Mutating a nanobody against a macro domain-containing protein

The target, a macro domain-containing protein: MSAKRDIFVFGSNLAGRHGGGAARFALDNHGAVYGQGIGLQGNSYGIPTKDFYIETLPLDIIEDHVCSFKAFARQHDELTFYVTPIGCGLAGYKRPQIRPMFADMPSNCRFAETWDEAD

The starting nanobody, numbered sequentially along its chain: EVQLVESGGGVVQPGRSLRLSCAASGFTLRYFLVHWVRQAPGKGLEWIGNIAGPDNANYNPSLKSLVTISRDDSTNTLYLQMNSLRAEDTAIYYCARIHTYRGEIITDYPAYWGKGTLVTVSS

Predicted structure:
């Protein structure tokens, strides 16, 4: 039986102020670290979708952070990543704007069921 | 092209202060986390800290009292102020757009590193 660690991938802000939505869920349930806005933290991974001022990042900047996430995931095949629809909650983007960024994700990444929910 | 260029290193006497600069180009610093990291001769990489916003800086606990990180968004430049320098602070100092966890450097791709600036603390 595989014992891979499951990693909850959530949309964050650069300040790591995990105060609501998926970020608060990660803080409460997956070991996210208050004050850490990017990357692996406990059994979670933050992909920034908002800046330090909690203002929505441009799509091209979010995509740059998604590329960094995919690179990280490729280096950590001992982990399984469950990717939520980052940027589609408080940041205000729609799933069709974000989903294409995750094209060609590593085989250890999965889309979470929350992608099936309406915007 | 993403580039990070450190400057301000040199030879300083123990007890003195030094301010290092990291000029970023090809990306906007405030949209990413860029870290200061150092490597003493014959040692591994040691994370110093980062800054996400004007009042949101994070430091290696062992260095917290000795360093201050700041950022000037208008010039896209990151700074490291070091005080009360000791011989053991002799190192190559890098700025890097990388990943960390609990104060330890975690490699992610793409990672972007400067070439480093040498600080030698010598009496």
């Amino acid at each position: 039986m595989s014992a891979k660690r499951d990693i909850f991938v959530f949309g964050s802000n650069l300040a790591g102020r995990h105060g609501g939505g998926a970020a608060r869920f990660a803080l409460d349930n997956h070991g996210a670290v208050y004050g850490q806005g990017i990357g692996l933290q406990g059994n979670s991974y933050g992909i920034p979708t908002k800046d330090f001022y909690i203002e929505t990042l441009p799509l091209d900047i979010i995509e740059d952070h998604v590329c960094s996430f995919k690179a990280f995931a490729r280096q950590h095949d001992e982990l399984t990543f469950y990717v939520t629809p980052i940027g589609c909650g408080l940041a205000g983007y729609k799933r069709p704007q974000i989903r294409p960024m995750f094209a060609d994700m590593p085989s250890n990444c999965r889309f979470a069921e929350t992608w099936d929910e309406a915007d | 092209e993403v580039q990070l260029v450190e400057s301000g290193g040199g030879v300083v006497q123990p007890g003195r202060s030094l301010r290092l600069s990291c000029a970023a180009s090809g990306f906007t610093l405030r949209y990413f986390l860029v870290h200061w990291v150092r490597q003493a001769p014959g040692k591994g990489l040691e994370w110093i800290g980062n800054i996400a916003g004007p009042d949101n800086a994070n430091y290696n606990p062992s260095l917290k009292s000795l360093v201050t990180i700041s950022r000037d968004d208008s010039t896209n430049t990151l700074y490291l102020q070091m005080n009360s320098l000791r011989a053991e602070d002799t190192a190559i100092y890098y700025c890097a757009r990388i990943h960390t966890y609990r104060g330890e450097i975690i490699t992610d791709y793409p990672a972007y590193w400067g070439k480093g600036t040498l600080v030698t603390v010598s009496s």

Every structure and outcome here is a computer prediction, with nothing measured in the lab.

1. Problem: In the starting binder, CDR1's Y31 lies against target L57, P58 and I61, and its backbone hydrogen-bonds to target H65. CDR2's G53 grazes target F52, while CDR3's Y109 and, lightly, P110 meet target A71. What do Y31→V, G53→D, Y109→M and P110→K do? Solution: The mutant underperforms the start in silico and has no reliable placement on the target. Valine may be too small for the tyrosine's hydrophobic patch, though any of the mutations could contribute.

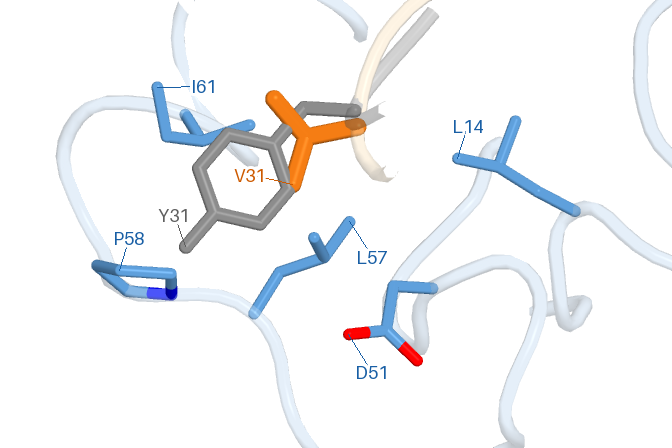
Y31→V near target L57, P58 and I61, with the old side chain gray, the new one orange and target residues blue. Dashes in these pictures mark polar contacts in a single prediction; the discussion ignores those that don't recur across predictions.

2. Problem: Binder F32 in CDR1 rests on target I61, D64 and H65, and N56 in CDR2 on target F52. How do F32→I and N56→Y fare? Solution: The pair is predicted to be strongly deleterious relative to the start. No convincing bound arrangement emerges, perhaps because position 32 needs a ring to cover the target helix.

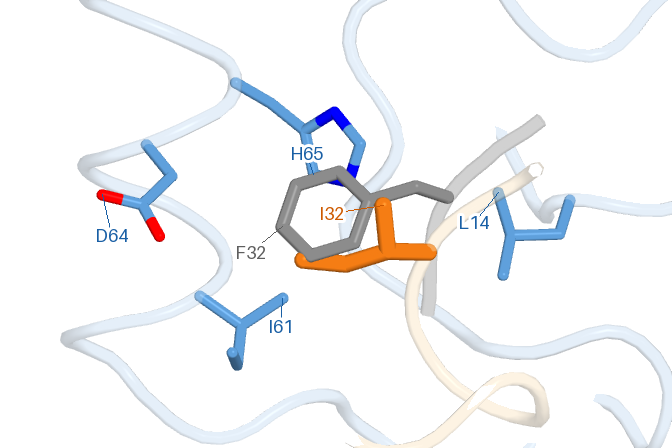
F32→I beside target I61, D64 and H65.

3. Problem: Binder R30 in CDR1 forms a salt bridge with target D51. In CDR3, I106 brushes target F72 and Y109 contacts target A71. What follows from R30→I, I106→V and Y109→F? Solution: In silico, this mutant underperforms the start. Its position on the target is uncertain, so contacts cannot explain the loss.

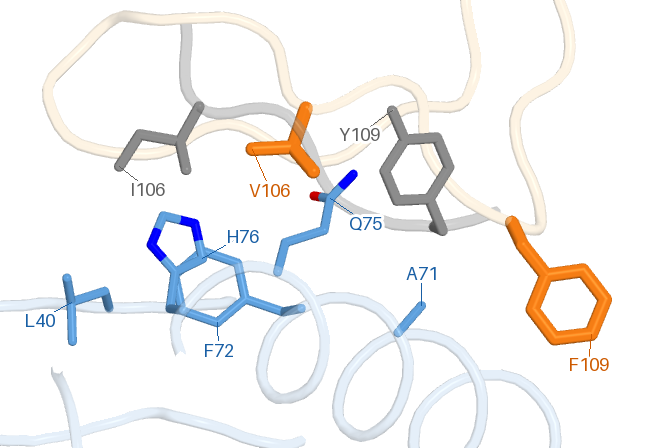
Y109→F and I106→V near target A71, F72 and Q75.

4. Problem: In the binder's CDR3, D108 sits against target F72, Y109 against target A71, and P110 skims target S68 and A71. What is the effect of D108→E, Y109→D and P110→D? Solution: The mutant outperforms the start in silico and becomes the best design so far. E108 reaches target F72 and Q75, D109 grazes that glutamine, and D110 hydrogen-bonds to target S68. The longer reach and new bond may outweigh the losses, which include binder R97's salt bridge to target D64.

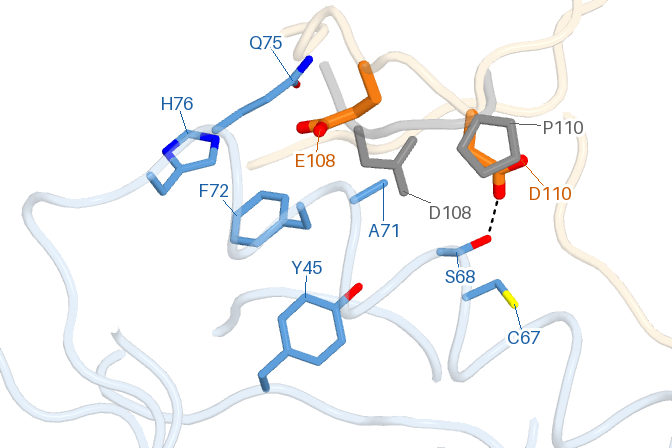
D108→E and P110→D with target S68, A71, F72 and Q75.

5. Problem: In CDR2, binder A52 lightly touches target L14 and F52, and P54 lies on target F52 and Y53. In CDR3, H99 hydrogen-bonds to target Y45, and D109 grazes target Q75. How do A52→E, P54→V, H99→T and D109→L compare? Solution: They are predicted to be deleterious, so mutant 4 stays. E52 bonds to the backbone of target G37, but V54 leaves the aromatic pair, and T99 and L109 have no lasting contacts. Lost packing may be the cost.

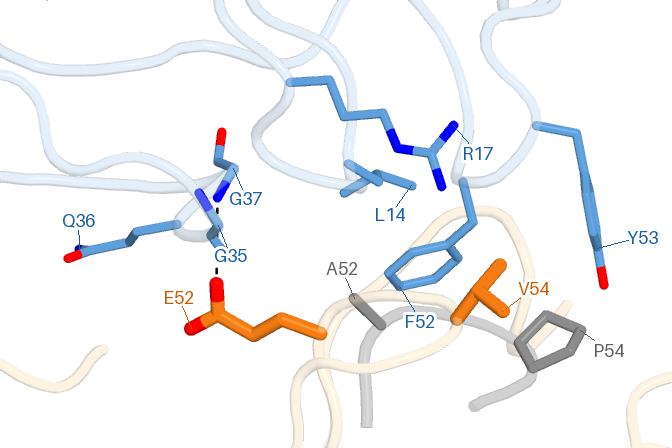
A52→E and P54→V among target Q36, G37, F52 and Y53.

6. Problem: Binder G53 only skims target F52, whereas E108 leans on target F72 and Q75. What happens with G53→S and E108→D? Solution: The result underperforms mutant 4 in silico. S53 now rests on target F52, but D108 makes only faint contacts. Aspartate keeps the charge and is one carbon shorter, suggesting that reach matters at 108, although the serine's effect cannot be separated.

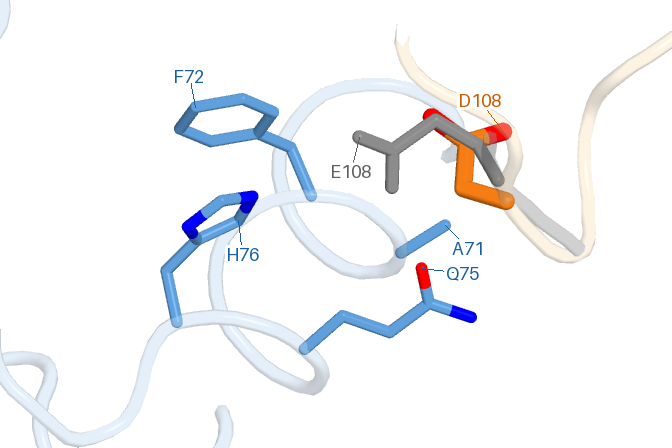
E108→D near target A71, F72 and Q75.

7. Problem: Binder P54 contacts target F52 and Y53, E108 contacts target F72 and Q75, and D109 brushes the same glutamine. Do P54→K, E108→M and D109→L help or hurt? Solution: Against mutant 4, the combination is predicted to be deleterious. L109 gains a backbone hydrogen bond to target Q75, yet K54 and M108 hardly engage the target. Looser packing in both loops is a plausible cause.

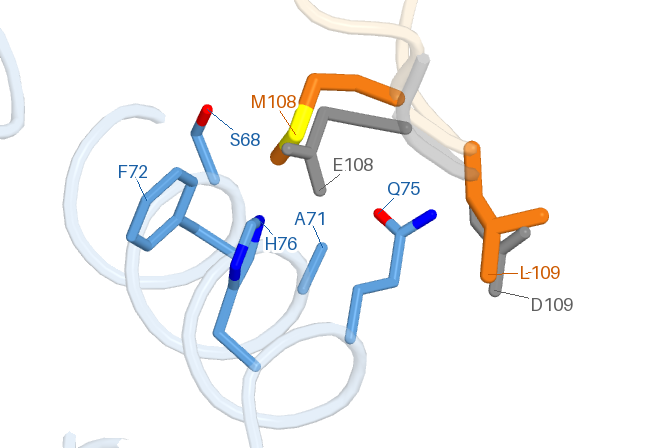
E108→M and D109→L beside target S68, F72 and Q75.

8. Problem: Binder F32 covers target I61, D64 and H65. In CDR3, T100 grazes target Q36 and Y101 lies on target L40. What comes of F32→G, T100→D and Y101→R? Solution: This mutant underperforms mutant 4 by a wide margin in silico and cannot be placed with confidence. Glycine removes the side chain at 32 and loosens the backbone, which may undo CDR1's fit, though two charges also arrive in CDR3.

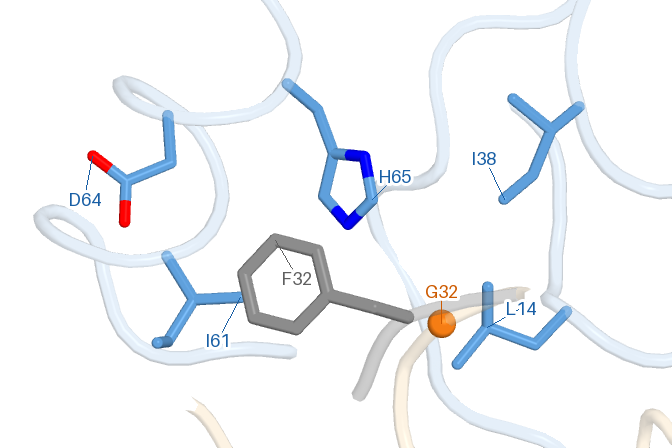
F32→G, laid onto the earlier design's pose, near target I61, D64 and H65.

9. Problem: Binder Y31 spans target L57, P58 and I61, G53 skims target F52, and P54 meets target F52 and Y53. How do Y31→S, G53→E and P54→N perform? Solution: They are predicted to be highly deleterious compared with mutant 4, and no dependable complex results. The polar replacements probably suit these largely hydrophobic surfaces poorly.

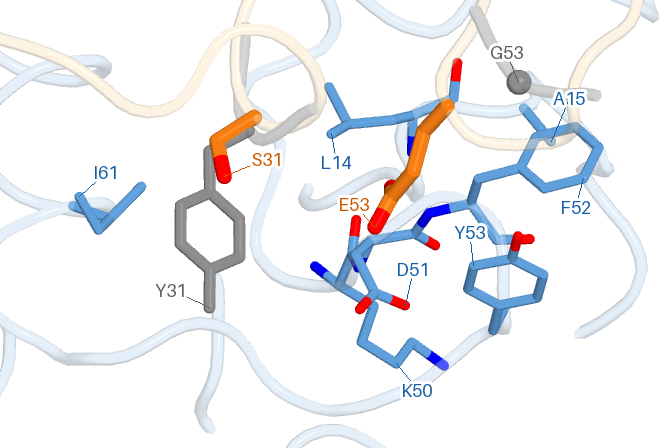
Y31→S and G53→E, overlaid on the earlier design's pose, near target F52, Y53 and I61.

10. Problem: Binder G53, T100 and D109 lightly touch target F52, Q36 and Q75, respectively, while E108 rests on target F72 and Q75. What do G53→S, T100→I, E108→G and D109→Y yield? Solution: In silico, the mutant greatly underperforms mutant 4. S53 settles on target F52 and Y109 on target A71, but I100 has no stable partner and G108 keeps only glancing contacts. The added packing apparently cannot make up for the missing glutamate.

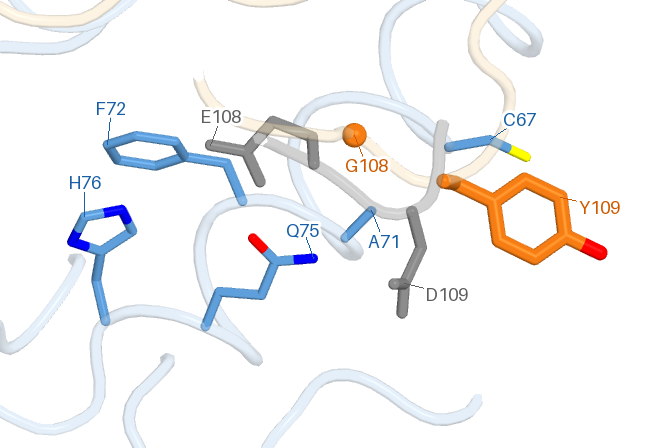
D109→Y and E108→G by target A71, F72 and Q75.

11. Problem: Binder L33 in CDR1 sits on target I38, and E108 on target F72 and Q75. What is expected of L33→F with E108→P? Solution: A large deleterious effect is predicted relative to mutant 4, with no trustworthy binding geometry. Phenylalanine may crowd target I38, or proline may bend CDR3 away from the helix.

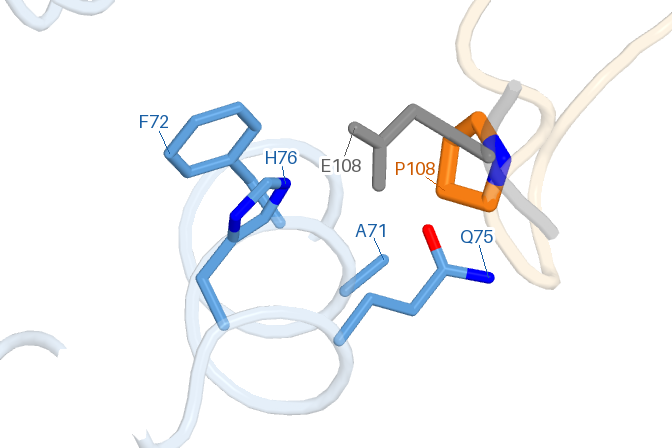
E108→P next to target F72, Q75 and H76.

12. Problem: Binder L33 contacts target I38, and G53 grazes target F52. In CDR3, T107 brushes target Q75, and E108 meets target F72 and Q75. How do L33→V, G53→S, T107→Y and E108→D turn out? Solution: The mutant sharply underperforms mutant 4 in silico. V33 keeps target I38, but Y107 and D108 touch only weakly, and binder P54 and H99 lose packing against target F52 and Y45, respectively. Both mutations of mutant 6 recur and may explain part of the drop.

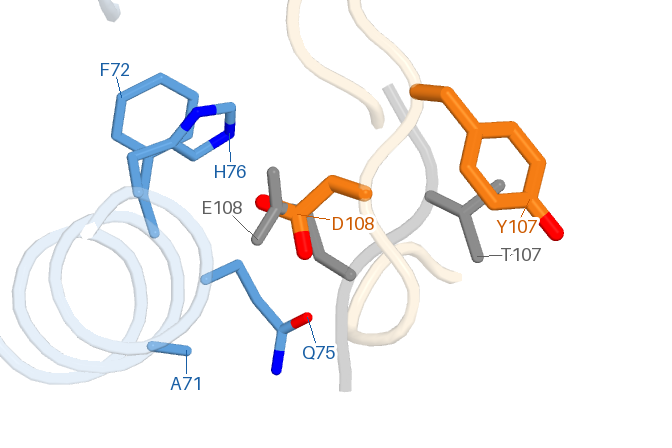
E108→D and T107→Y near target F72, Q75 and H76.

13. Problem: Binder Y31 lies on target L57, P58 and I61, L33 on target I38, and P54 on target F52 and Y53. What results from Y31→I, L33→Y and P54→Y? Solution: These mutations are predicted to be severely deleterious against mutant 4, leaving the bound position unresolved. Losing the ring at 31 and gaining one at 33 each echo earlier losses, hinting that shape matters in CDR1 as well as hydrophobicity.

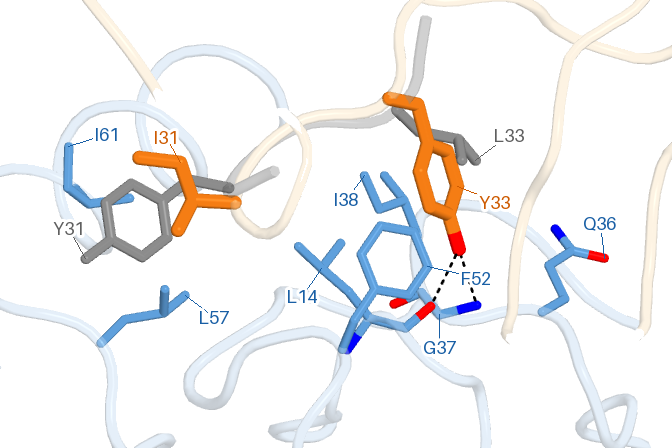
Y31→I and L33→Y among target I38, F52, L57 and I61.

14. Problem: Binder T100 skims target Q36, Y101 leans on target L40, and E108 on target F72 and Q75. What do T100→Y, Y101→S and E108→Q do? Solution: The set is predicted to be about neutral, and mutant 4 remains the best design so far. Y100 stays peripheral, S101 hydrogen-bonds to the backbone of target L40, and Q108 retains target F72. Glutamine matches glutamate in length, so a long polar side chain may matter more than charge at 108.

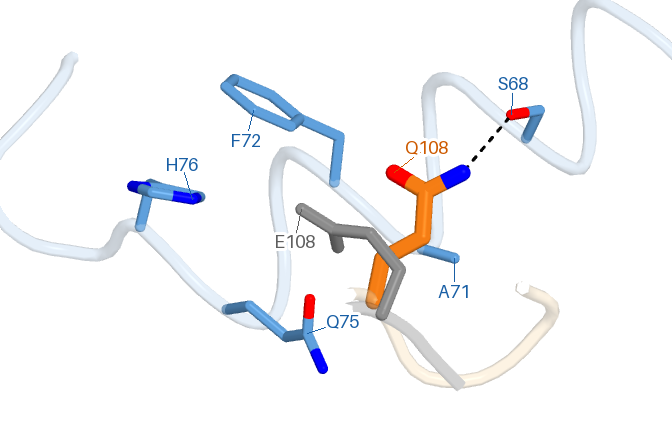
E108→Q alongside target F72, Q75 and H76.

15. Problem: Binder F32 rests on target I61, D64 and H65, and L33 on target I38. In CDR3, D109 grazes target Q75 and A111 has no lasting contact. How do F32→Y, L33→V, D109→P and A111→D fare? Solution: Together they outperform mutant 4 in silico and are all carried forward. Y32 keeps a ring against target H65 and hydrogen-bonds to target D64, a natural partner for its hydroxyl. V33 holds target I38, P109 lies against target Q75, and D111 stays unengaged. Binder R97 regains its salt bridge to target D64 and E108 bonds to target H76, while H99 lets go of target Y45. The new polar bonds may explain the gain, but no mutation is tested alone.

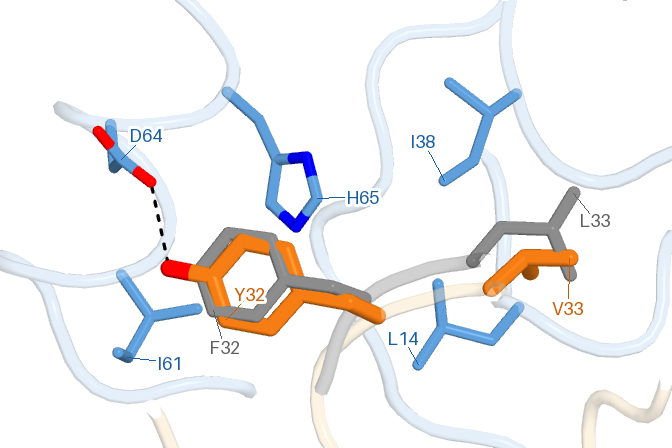
F32→Y and L33→V with target I38, I61, D64 and H65.

16. Problem: Binder Y32 bonds to target D64, N56 contacts target F52, Y101 covers target L40 and Q41, and E108 bonds to target H76. What follows from Y32→N, N56→V, Y101→W and E108→L? Solution: This design underperforms mutant 15 in silico. W101 keeps the same partners, V56 moves onto target A15, R17 and G35, and L108 still meets target F72. However, the hydrogen bonds from 32 and 108 vanish along with binder R97's salt bridge, which likely outweighs the new packing.

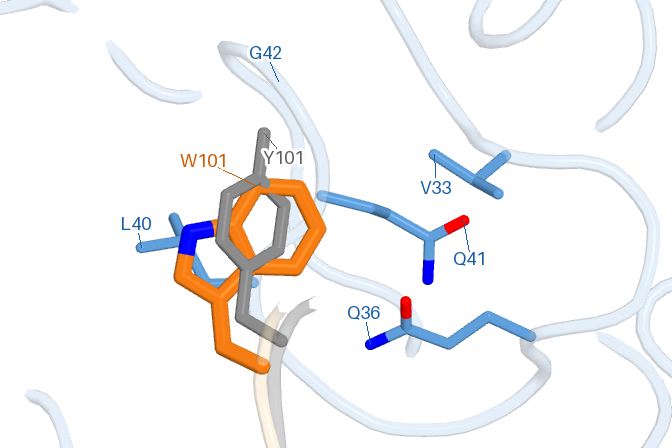
Y101→W near target Q36, L40, Q41 and G42.

17. Problem: Binder G53 brushes target F52, and R97 in CDR3 pairs with target D64. What is the effect of G53→R and R97→N? Solution: The change is predicted to be deleterious, so mutant 15 stays. R53 lies against target F52 and bonds to its backbone, but comes close to the positive target R17. N97 has no stable contact, and binder P54 leaves target F52 and Y53. Repulsion, displaced packing and the lost salt bridge could each contribute.

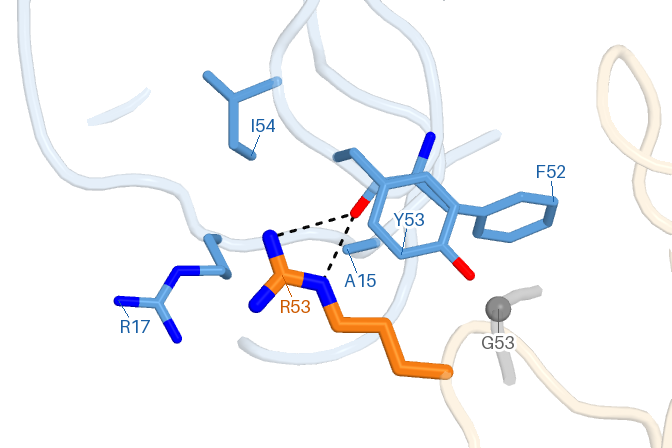
G53→R among target R17, F52 and Y53.

18. Problem: Binder R30 forms salt bridges with target D51 and E55, and T100 skims target Q36 and L40. How do R30→L and T100→I perform? Solution: The pair is predicted to be beneficial over mutant 15 and is kept. L30 nestles against target D51 and Y53, while I100 remains peripheral. Binder V33 and framework R71 gain contact with target F52 as P54 loses it, and framework D73 hydrogen-bonds to target Y53. Exposed salt bridges often add little in water, so a closer fit around this aromatic loop may be worth more.

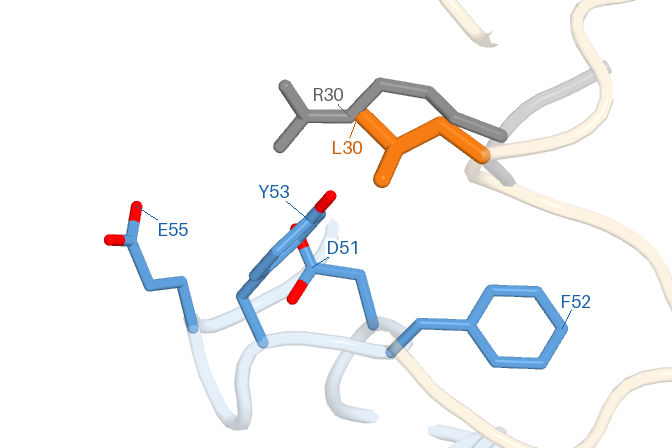
R30→L beside target D51, F52, Y53 and E55.

The best design overall is mutant 18, which far outperforms the start in silico and has a moderately confident predicted interface: EVQLVESGGGVVQPGRSLRLSCAASGFTLLYYVVHWVRQAPGKGLEWIGNIAGPDNANYNPSLKSLVTISRDDSTNTLYLQMNSLRAEDTAIYYCARIHIYRGEIITEPDDYWGKGTLVTVSS

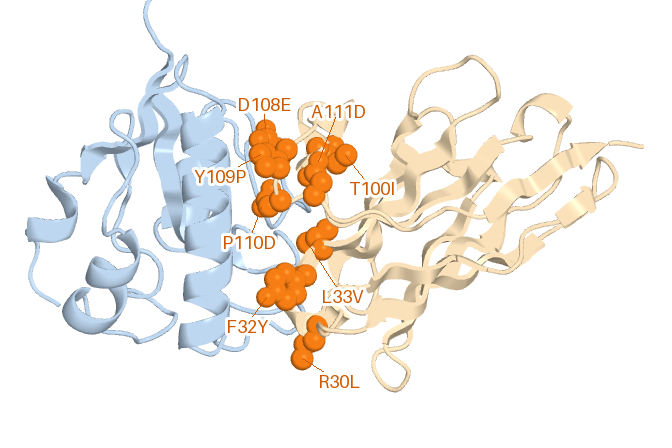
The whole final complex, with the target pale blue, the binder pale orange and side chains that differ from the start as orange spheres.

The predictions favor a binder whose CDR1 combines packing with a well-placed hydroxyl: leucine at 30 against target D51 and Y53, tyrosine at 31 across target L57, P58 and I61, tyrosine at 32 bonding to target D64, and a compact aliphatic residue at 33 on target I38 and F52. In CDR3 they favor a long polar side chain at 108 reaching target F72, Q75 and H76, proline at 109 against target Q75, and aspartate at 110 bonding to target S68. Binder P54, R71 and D73 add support around target F52 and Y53, while binder N58 bonds to the backbone of target G35 and Y101 covers target L40.

Because the mutations come in groups, each preference is an inference. With that caution, the predictions argue against removing the binder's rings at 31 or 32, adding one at 33, replacing G53 or P54, or making 108 short or nonpolar.